The target is fungal nuclear transport factor 2: MEQVAQQFTDYYYTTFDADRSQLAALYRPQSMLTFEGAQTQGAQAIVEKLASLPFQKVQHKVDTRDAQPTGDGQALVVLVTGMLLVDDGQNPLKFSQSFTLLPENGSFYVFNDIFRLNYG

The starting antibody Fv, with its heavy (HC) and light (LC) chains each numbered sequentially, is: VH: QVQLVQSGAEVKKPGASVKVSCKASGYNVENSSIHWVRQAPGQGLEWMGYILFVNGYTNYHQNFKDRVTMTRDTSISTAYMELSRLRSDDTAVYYCARQKFVFLGLPGFDPWGQGTTVTVSS VL: DIVMSQSPSSLSASVGDRVTITCKSSQSLYFSSAKKNILAWYQQKPGKSPKLLIYWASKLESGVPDRFSGSGSGTDFTLTISSLQPEDFATYYCQQLYNGFTFGQGTKLEIK

Here is the predicted structure of the unmutated complex.
Amino acid sequence: MEQVAQQFTDYYYTTFDADRSQLAALYRPQSMLTFEGAQTQGAQAIVEKLASLPFQKVQHKVDTRDAQPTGDGQALVVLVTGMLLVDDGQNPLKFSQSFTLLPENGSFYVFNDIFRLNYG
Amino acid sequence: QVQLVQSGAEVKKPGASVKVSCKASGYNVENSSIHWVRQAPGQGLEWMGYILFVNGYTNYHQNFKDRVTMTRDTSISTAYMELSRLRSDDTAVYYCARQKFVFLGLPGFDPWGQGTTVTVSS
Amino acid sequence: DIVMSQSPSSLSASVGDRVTITCKSSQSLYFSSAKKNILAWYQQKPGKSPKLLIYWASKLESGVPDRFSGSGSGTDFTLTISSLQPEDFATYYCQQLYNGFTFGQGTKLEIK
């Protein structure tokens, strides 16, 4: 399960940092993003939210990653802590992000996505 | 080398069950699903279902839902397909096939196992 | 289930010929979020397991000769072999992986 979580986060953050508009394939109409307390539902709305974030360049660095089964044992929860470099900033922003992955059509999709900057 | 190796041919009577194994090697099995596809003599390919190695989640085609059970043993990288209450029209070659886990559009099945011939006759 | 229909059911051709095989789905296979058509093509020789040729409608699998190509979008797809070789006489299947995993009925390509 840790290896699935690693593959997911490697794909997610590589894609996010290269072209976050391509993340729509990971979400479904029932998916929800909470980004710094603001809730958005649906694949299109979620990607529009991510595209609207005020940065041109972004780089995620994963410091820790944990994975556990949840729900009836078929879902995966993935918790990430790490650093975010935005544009030409020299001061990394600390973040935490939780994903819930549900199985679908031979793969997984993101059912829940919760992102927080860590201020302190 | 990525490969799937299946158990040997089986001859069964109607009403019996058959369990076919599929041993994976050469890749991380948790990063993929195993699909089962059968082919009756002279016929096309019929998708039966899949199992995820990571958690054992299964999804079966409606035609097999009441008779098929798919399982896996991660410790030996092996998937299993069991078909119960066999009928003569279940005579077929049964294939396992890998699908790589991809979050950006699903690829096809690669590789396939060599196939397991199951003959159901009275 | 999404129904997959192949045409023709069988085809006779000579070495060196260009052949096309078509596949139609009952629903669009275009996954707009990924900008991909979720369709694959397989080759199967008698007594052998299928071999993946093409995925995402047009992406050639590693190790497959470039005389094979795939095209199409939405509901209409084509497999093309630009110059037949002796080893290309086989049965070809399309498969949708958009919702479920349905195969076409197959197209048998025979030597003329």
């Amino acid at each position: 399960m840790e290896q699935v979580a690693q593959q997911f986060t490697d794909y997610y953050y590589t894609t996010f940092d290269a072209d976050r508009s391509q993340l729509a394939a990971l979400y479904r109409p029932q998916s929800m993003l909470t980004f710094e307390g603001a809730q958005t539902q649906g694949a299109q709305a979620i990607v529009e939210k991510l595209a609207s974030l005020p940065f041109q360049k972004v780089q995620h660095k994963v410091d820790t990653r944990d994975a556990q089964p949840t729900g009836d044992g078929q879902a995966l929860v993935v918790l990430v802590t790490g650093m975010l470099l935005v544009d030409d900033g020299q001061n990394p922003l600390k973040f935490s992000q939780s994903f819930t992955l549900l199985p679908e059509n031979g793969s997984f999709y993101v059912f829940n996505d919760i992102f927080r900057l860590n201020y302190g | 080398q990525v490969q799937l190796v299946q158990s040997g041919a089986e001859v069964k009577k109607p009403g019996a069950s058959v369990k076919v194994s599929c041993k994976a090697s050469g890749y991380n099995v948790e990063n993929s699903s195993i699909h089962w596809v059968r082919q009756a003599p002279g016929q096309g390919l019929e998708w039966m279902g899949y199992i995820l190695f990571v958690n054992g989640y299964t999804n079966y085609h409606q035609n097999f839902k009441d008779r098929v059970t798919m399982t896996r043993d991660t410790s030996i990288s092996t998937a299993y397909m069991e078909l119960s209450r066999l009928r003569s029209d279940d005579t077929a070659v049964y294939y396992c096939a890998r699908q790589k886990f991809v979050f950006l559009g699903l690829p096809g099945f690669d590789p396939w196992g060599q196939g397991t011939t199951v003959t159901v006759s009275s | 289930d999404i129904v997959m229909s192949q045409s023709p059911s069988s085809l006779s051709a000579s070495v060196g010929d260009r052949v096309t095989i078509t596949c139609k789905s009952s629903q669009s296979l275009y996954f707009s979020s990924a900008k991909k058509n979720i369709l694959a093509w397989y080759q199967q020789k008698p007594g052998k397991s299928p071999k993946l040729l093409i995925y995402w409608a047009s992406k050639l699998e590693s190790g497959v000769p470039d005389r094979f190509s795939g095209s199409g979008s939405g509901t209409d797809f084509t497999l093309t072999i630009s110059s037949l070789q002796p080893e290309d006489f086989a049965t070809y299947y399309c498969q949708q992986l958009y919702n479920g995993f349905t195969f076409g009925q197959g197209t048998k390509l025979e030597i003329k």

Every structure and binding outcome described here is a computational prediction, not a measurement.

## Candidate 1: HC N31T

HC N31, in CDR-H1, rests against Q7 in a target helix. If threonine is introduced, the predicted verdict is improved binding, and this candidate replaces the starting design as the reference. HC T31 still meets target Q7, while HC F101 gains a backbone hydrogen bond to that residue and HC N28 packs against target Q3. HC F103 loses target F108. The compact threonine may help its neighbours settle against the helix.

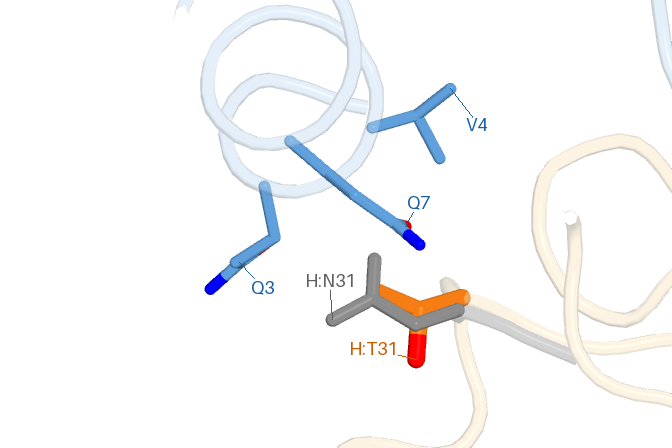
HC N31T is shown beside target Q3, V4 and Q7, with the old side chain gray, the new one orange and the target residues blue. Dashes in these pictures mark polar contacts in a single prediction; the description keeps to bonds found in a majority of the models.

## Candidate 2: HC S33E

HC S33 touches G106 in a target loop and hydrogen-bonds to its backbone. What glutamate does to predicted binding is reduce it sharply. No reliable bound arrangement emerges, but a site so near the target backbone probably lacks room for a long, charged side chain.

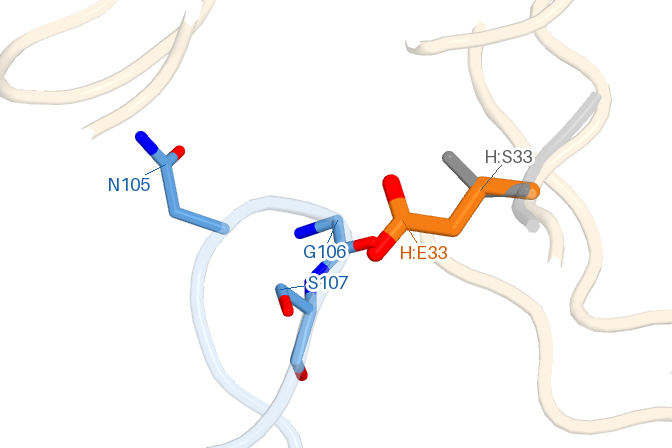
HC S33E is overlaid on the reference pose near target N105, G106 and S107.

## Candidate 3: HC Y50H and HC N55M

In CDR-H2, HC Y50 lies against target N105 and G106, hydrogen-bonding to the latter's backbone, while HC N55 bonds to the backbone of target Q74. Together, the swaps are expected to leave the antibody binding much less tightly. Histidine only grazes the loop, and methionine trades the hydrogen bond for packing against target G73, Q74, A75 and F108. The lost bonds may explain the decline, though neither swap can be blamed alone.

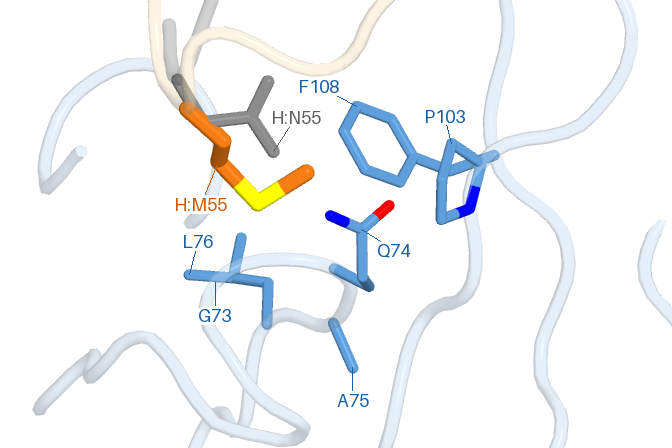
HC N55M is shown with target G73, Q74, A75 and F108.

## Candidate 4: HC T31H

HC T31 contacts target Q7. Carrying histidine instead, the antibody is predicted to bind far worse than the reference. Its placement on the target is uncertain, but the ring is plausibly too bulky for a site that accommodates asparagine and prefers threonine.

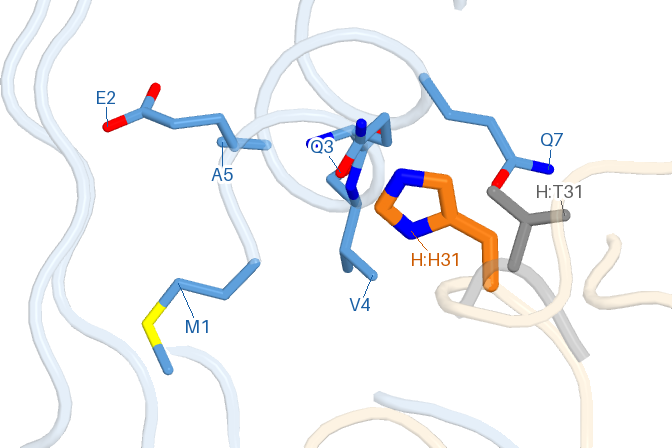
HC T31H is overlaid on the reference pose near target Q3, V4 and Q7.

## Candidate 5: HC F101P and LC N99S

HC F101, in CDR-H3, touches target V4, S107 and F108, and its backbone hydrogen-bonds to target Q7. LC N99, in CDR-L3, only brushes target N105. With both swaps, the computed verdict is impaired binding. Proline makes no steady contact, serine remains marginal, and LC G100 loses its backbone bond to target N105. Removing the aromatic ring is a plausible cause, but the two effects are not separated.

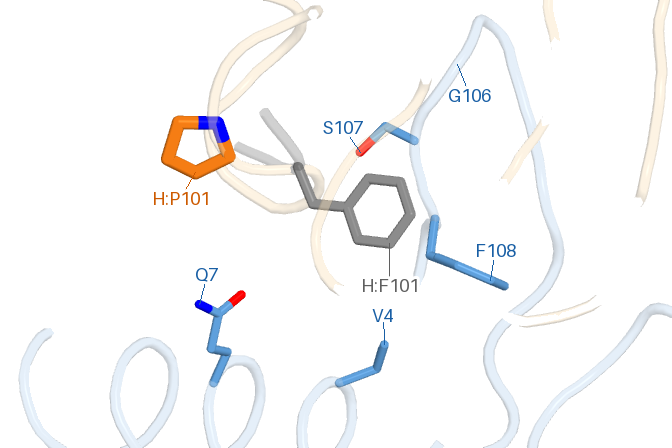
HC F101P is shown with target V4, Q7, S107 and F108.

## Candidate 6: HC F101I

Here isoleucine replaces the HC F101 ring that meets target V4, S107 and F108. Its effect on modelled binding, relative to the reference, is a large reduction. No dependable complex is obtained. Hydrophobicity alone seems insufficient, and branching near the backbone may fit poorly here.

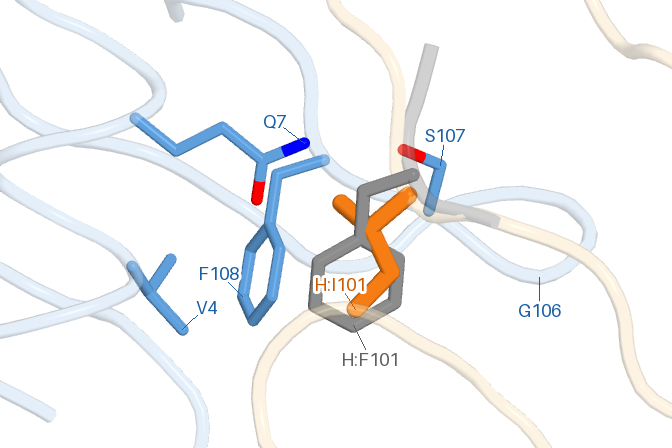
HC F101I is overlaid on the reference pose near target V4, S107 and F108.

## Candidate 7: HC V54I

HC V54, in CDR-H2, nestles against target M1, V4 and F108. Isoleucine is predicted to leave the antibody binding much less tightly. The new contacts cannot be assigned with confidence, but such a cost for one extra methylene suggests that valine already fills the space.

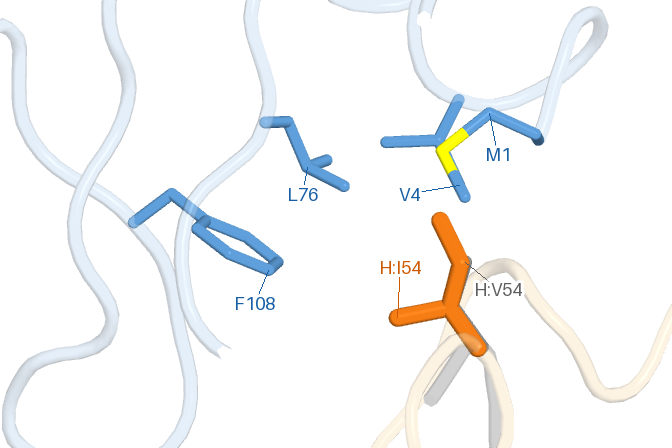
HC V54I is shown with target M1, V4, L76 and F108.

## Candidate 8: HC F101D

This swap puts a negative charge where HC F101 meets target V4, S107 and F108. Carrying it, the antibody is expected to bind worse than the reference. Aspartate scarcely reaches target S107, and HC L106 loses target N105. However, HC V102 gains packing and a backbone-to-backbone hydrogen bond with target F108. This partial compensation may explain why aspartate costs less than isoleucine.

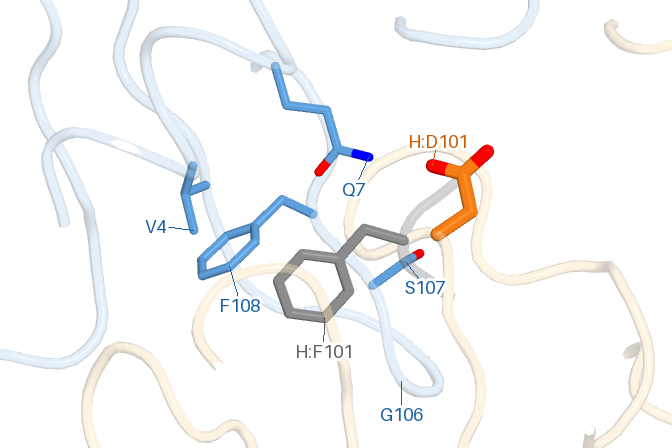
HC F101D is shown with target V4, S107 and F108.

## Candidate 9: HC L52I

HC L52, in CDR-H2, contacts target G106 and F108. If isoleucine is introduced, the predicted verdict is improvement, and the reference now carries both HC N31T and HC L52I. Isoleucine keeps both contacts and adds P103 on a target strand. Since the two side chains are isomers, the gain probably comes from a better match in shape.

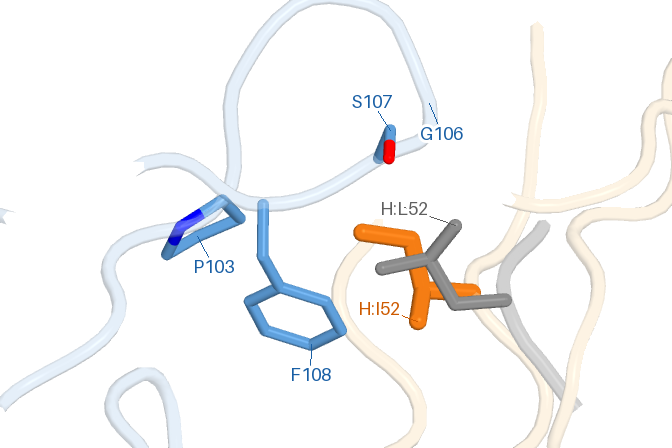
HC L52I is shown with target P103, G106 and F108.

## Candidate 10: LC S33F

LC S33, in CDR-L1, sits against A24 in a target helix. What phenylalanine does to computed binding is weaken it greatly. The ring keeps target A24 and adds target A25, A43 and Q44, so the contacts do not explain the loss. Touching more surface need not mean fitting better.

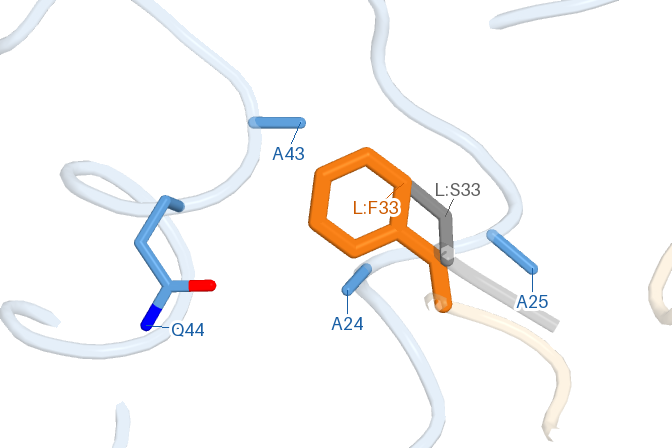
LC S33F is shown with target A24, A25, A43 and Q44.

## Candidate 11: HC E30V

HC E30, in CDR-H1, hydrogen-bonds to the backbone of target M1. In the prediction, valine leaves the antibody binding less tightly. It leans on target Q3 instead, which apparently does not repay the lost polar interaction.

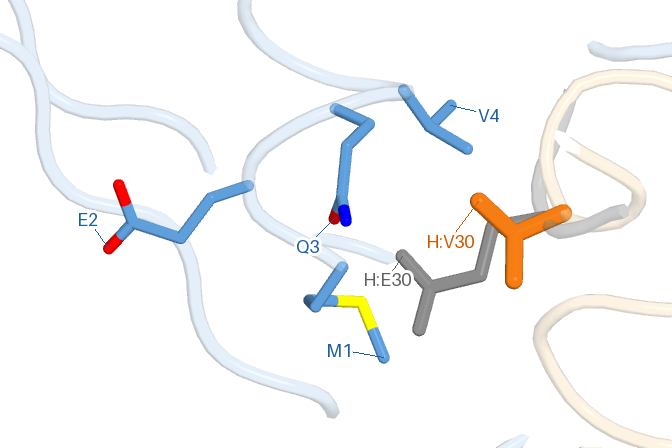
HC E30V is shown with target M1 through V4.

## Candidate 12: HC T31K

In the current reference, HC T31 touches target Q3 and Q7. With lysine there, the antibody is predicted to bind far worse. No trustworthy arrangement is found, but the result agrees with histidine in suggesting limited room beside the helix.

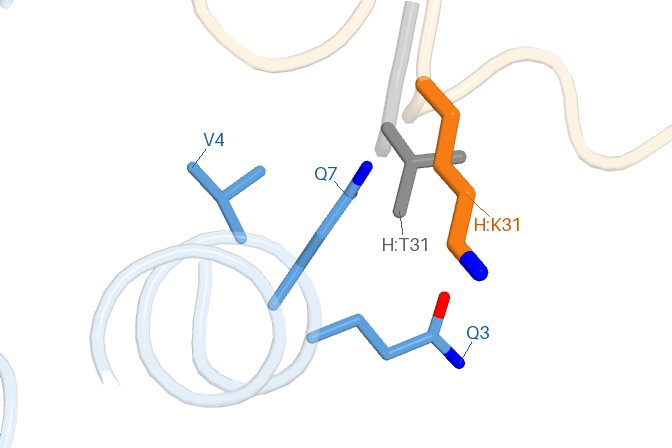
HC T31K is shown with target Q3, V4 and Q7.

## Candidate 13: HC Y50N

HC Y50 covers target N105 and G106 and bonds to the latter's backbone. If asparagine takes its place, the modelled verdict is severe impairment. The bound geometry is unresolved. Like histidine, asparagine is probably too short to reproduce tyrosine's combination of ring packing and hydrogen bonding.

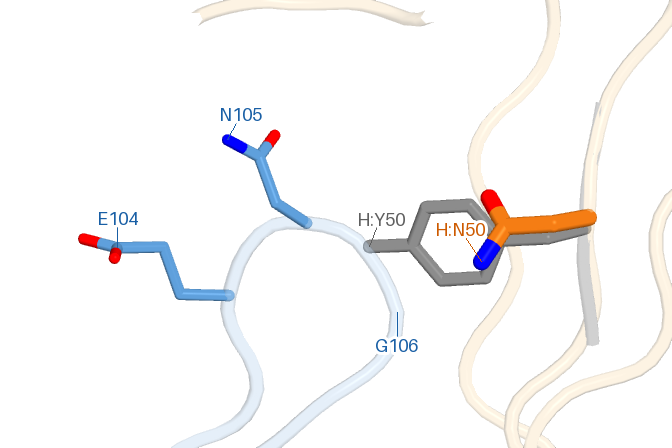
HC Y50N is overlaid on the reference pose near target E104, N105 and G106.

## Candidate 14: HC F101I

This swap returns in a reference containing HC I52, where HC F101 still meets target V4, S107 and F108. Its effect is again a steep reduction in predicted binding, with no convincing placement on the target. The preference for phenylalanine appears to survive the change in CDR-H2.

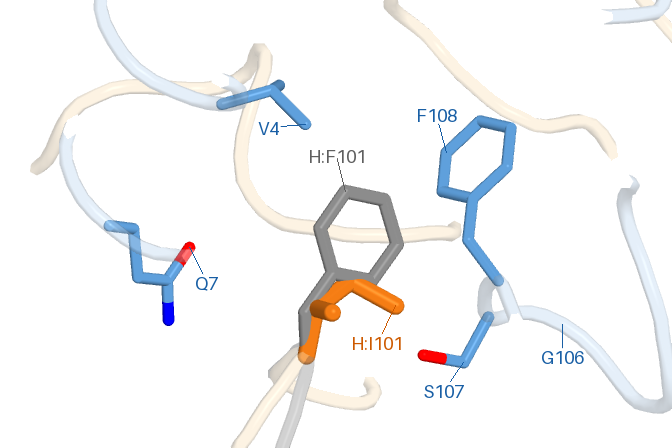
HC F101I is overlaid on the reference pose near target V4, Q7, S107 and F108.

## Candidate 15: HC F103W and HC L104I

In CDR-H3, HC F103 contacts the helical target residues Q7, F8, Y11 and L26, while HC L104 touches target Y11. The pair of swaps is predicted to leave the antibody binding more tightly, and both enter the reference.

Tryptophan retains target F8, Y11 and L26, reaches target V4 and F108, and hydrogen-bonds to target Q7. Isoleucine only skims target Y11, Q22 and A25, while HC T31 gains target V4. The indole's larger surface and NH donor offer a plausible explanation, although neither swap is tested alone.

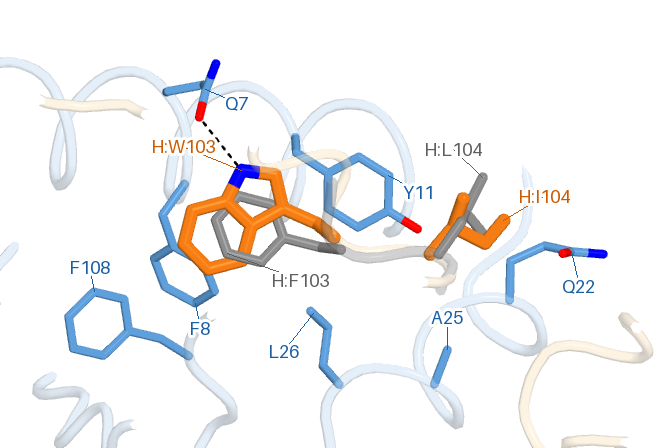
HC F103W and HC L104I are shown with target Q7, F8, Y11, L26 and F108.

## Candidate 16: HC N55Y

HC N55 hydrogen-bonds to the backbone of Q74 in a target loop. Carrying tyrosine, the antibody is expected to bind far worse than the reference. The ring meets target M1, L76 and F108, but the bond disappears. Some contacts form elsewhere, while CDR-H1 loses packing against target Q3 and V4. As with methionine, added bulk seems a poor substitute for a short polar link.

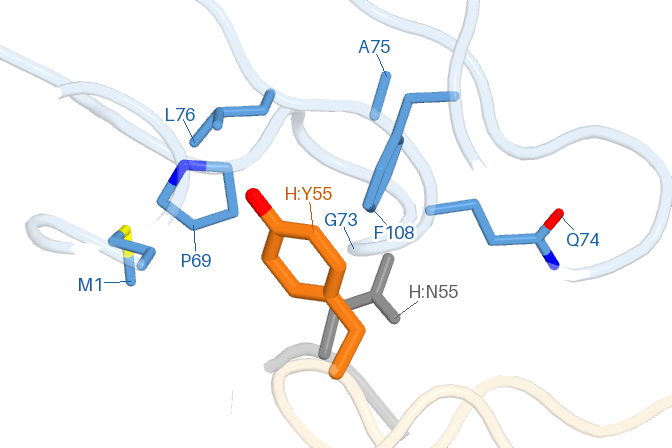
HC N55Y is shown with target M1, Q74, L76 and F108.

## The resulting design and the target's preferences

Candidate 15, carrying HC N31T, L52I, F103W and L104I, is the best overall. It has a confidently modelled interface and is predicted to bind far better than the starting design.

Its sequence is: VH: QVQLVQSGAEVKKPGASVKVSCKASGYNVETSSIHWVRQAPGQGLEWMGYIIFVNGYTNYHQNFKDRVTMTRDTSISTAYMELSRLRSDDTAVYYCARQKFVWIGLPGFDPWGQGTTVTVSS VL: DIVMSQSPSSLSASVGDRVTITCKSSQSLYFSSAKKNILAWYQQKPGKSPKLLIYWASKLESGVPDRFSGSGSGTDFTLTISSLQPEDFATYYCQQLYNGFTFGQGTKLEIK

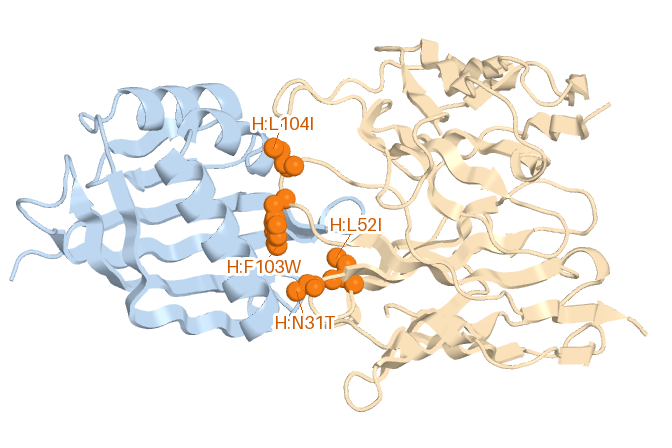
The whole complex is shown with the target pale blue, the antibody pale orange and side chains that differ from the start as orange spheres.

The predictions favor closely fitted heavy-chain packing around target V4 and F108: isoleucine at HC 52, valine at HC 54 and phenylalanine at HC 101. They also favor tryptophan at HC 103, assessed only alongside isoleucine at HC 104, where it spans this patch and target F8, Y11 and L26. Beside target Q3 and Q7, compact threonine suits HC 31.

Around this core, they favor keeping hydrogen bonds to the target backbone, from HC E30 to target M1, HC S33 and Y50 to target G106, and HC N55 to target Q74. The CDR-L3 backbone also holds target N105. The changes to avoid are larger side chains at HC 31, 33 and 54 or LC 33, replacement of HC Y50 or F101, and any trade of these hydrogen bonds for extra hydrophobic contact.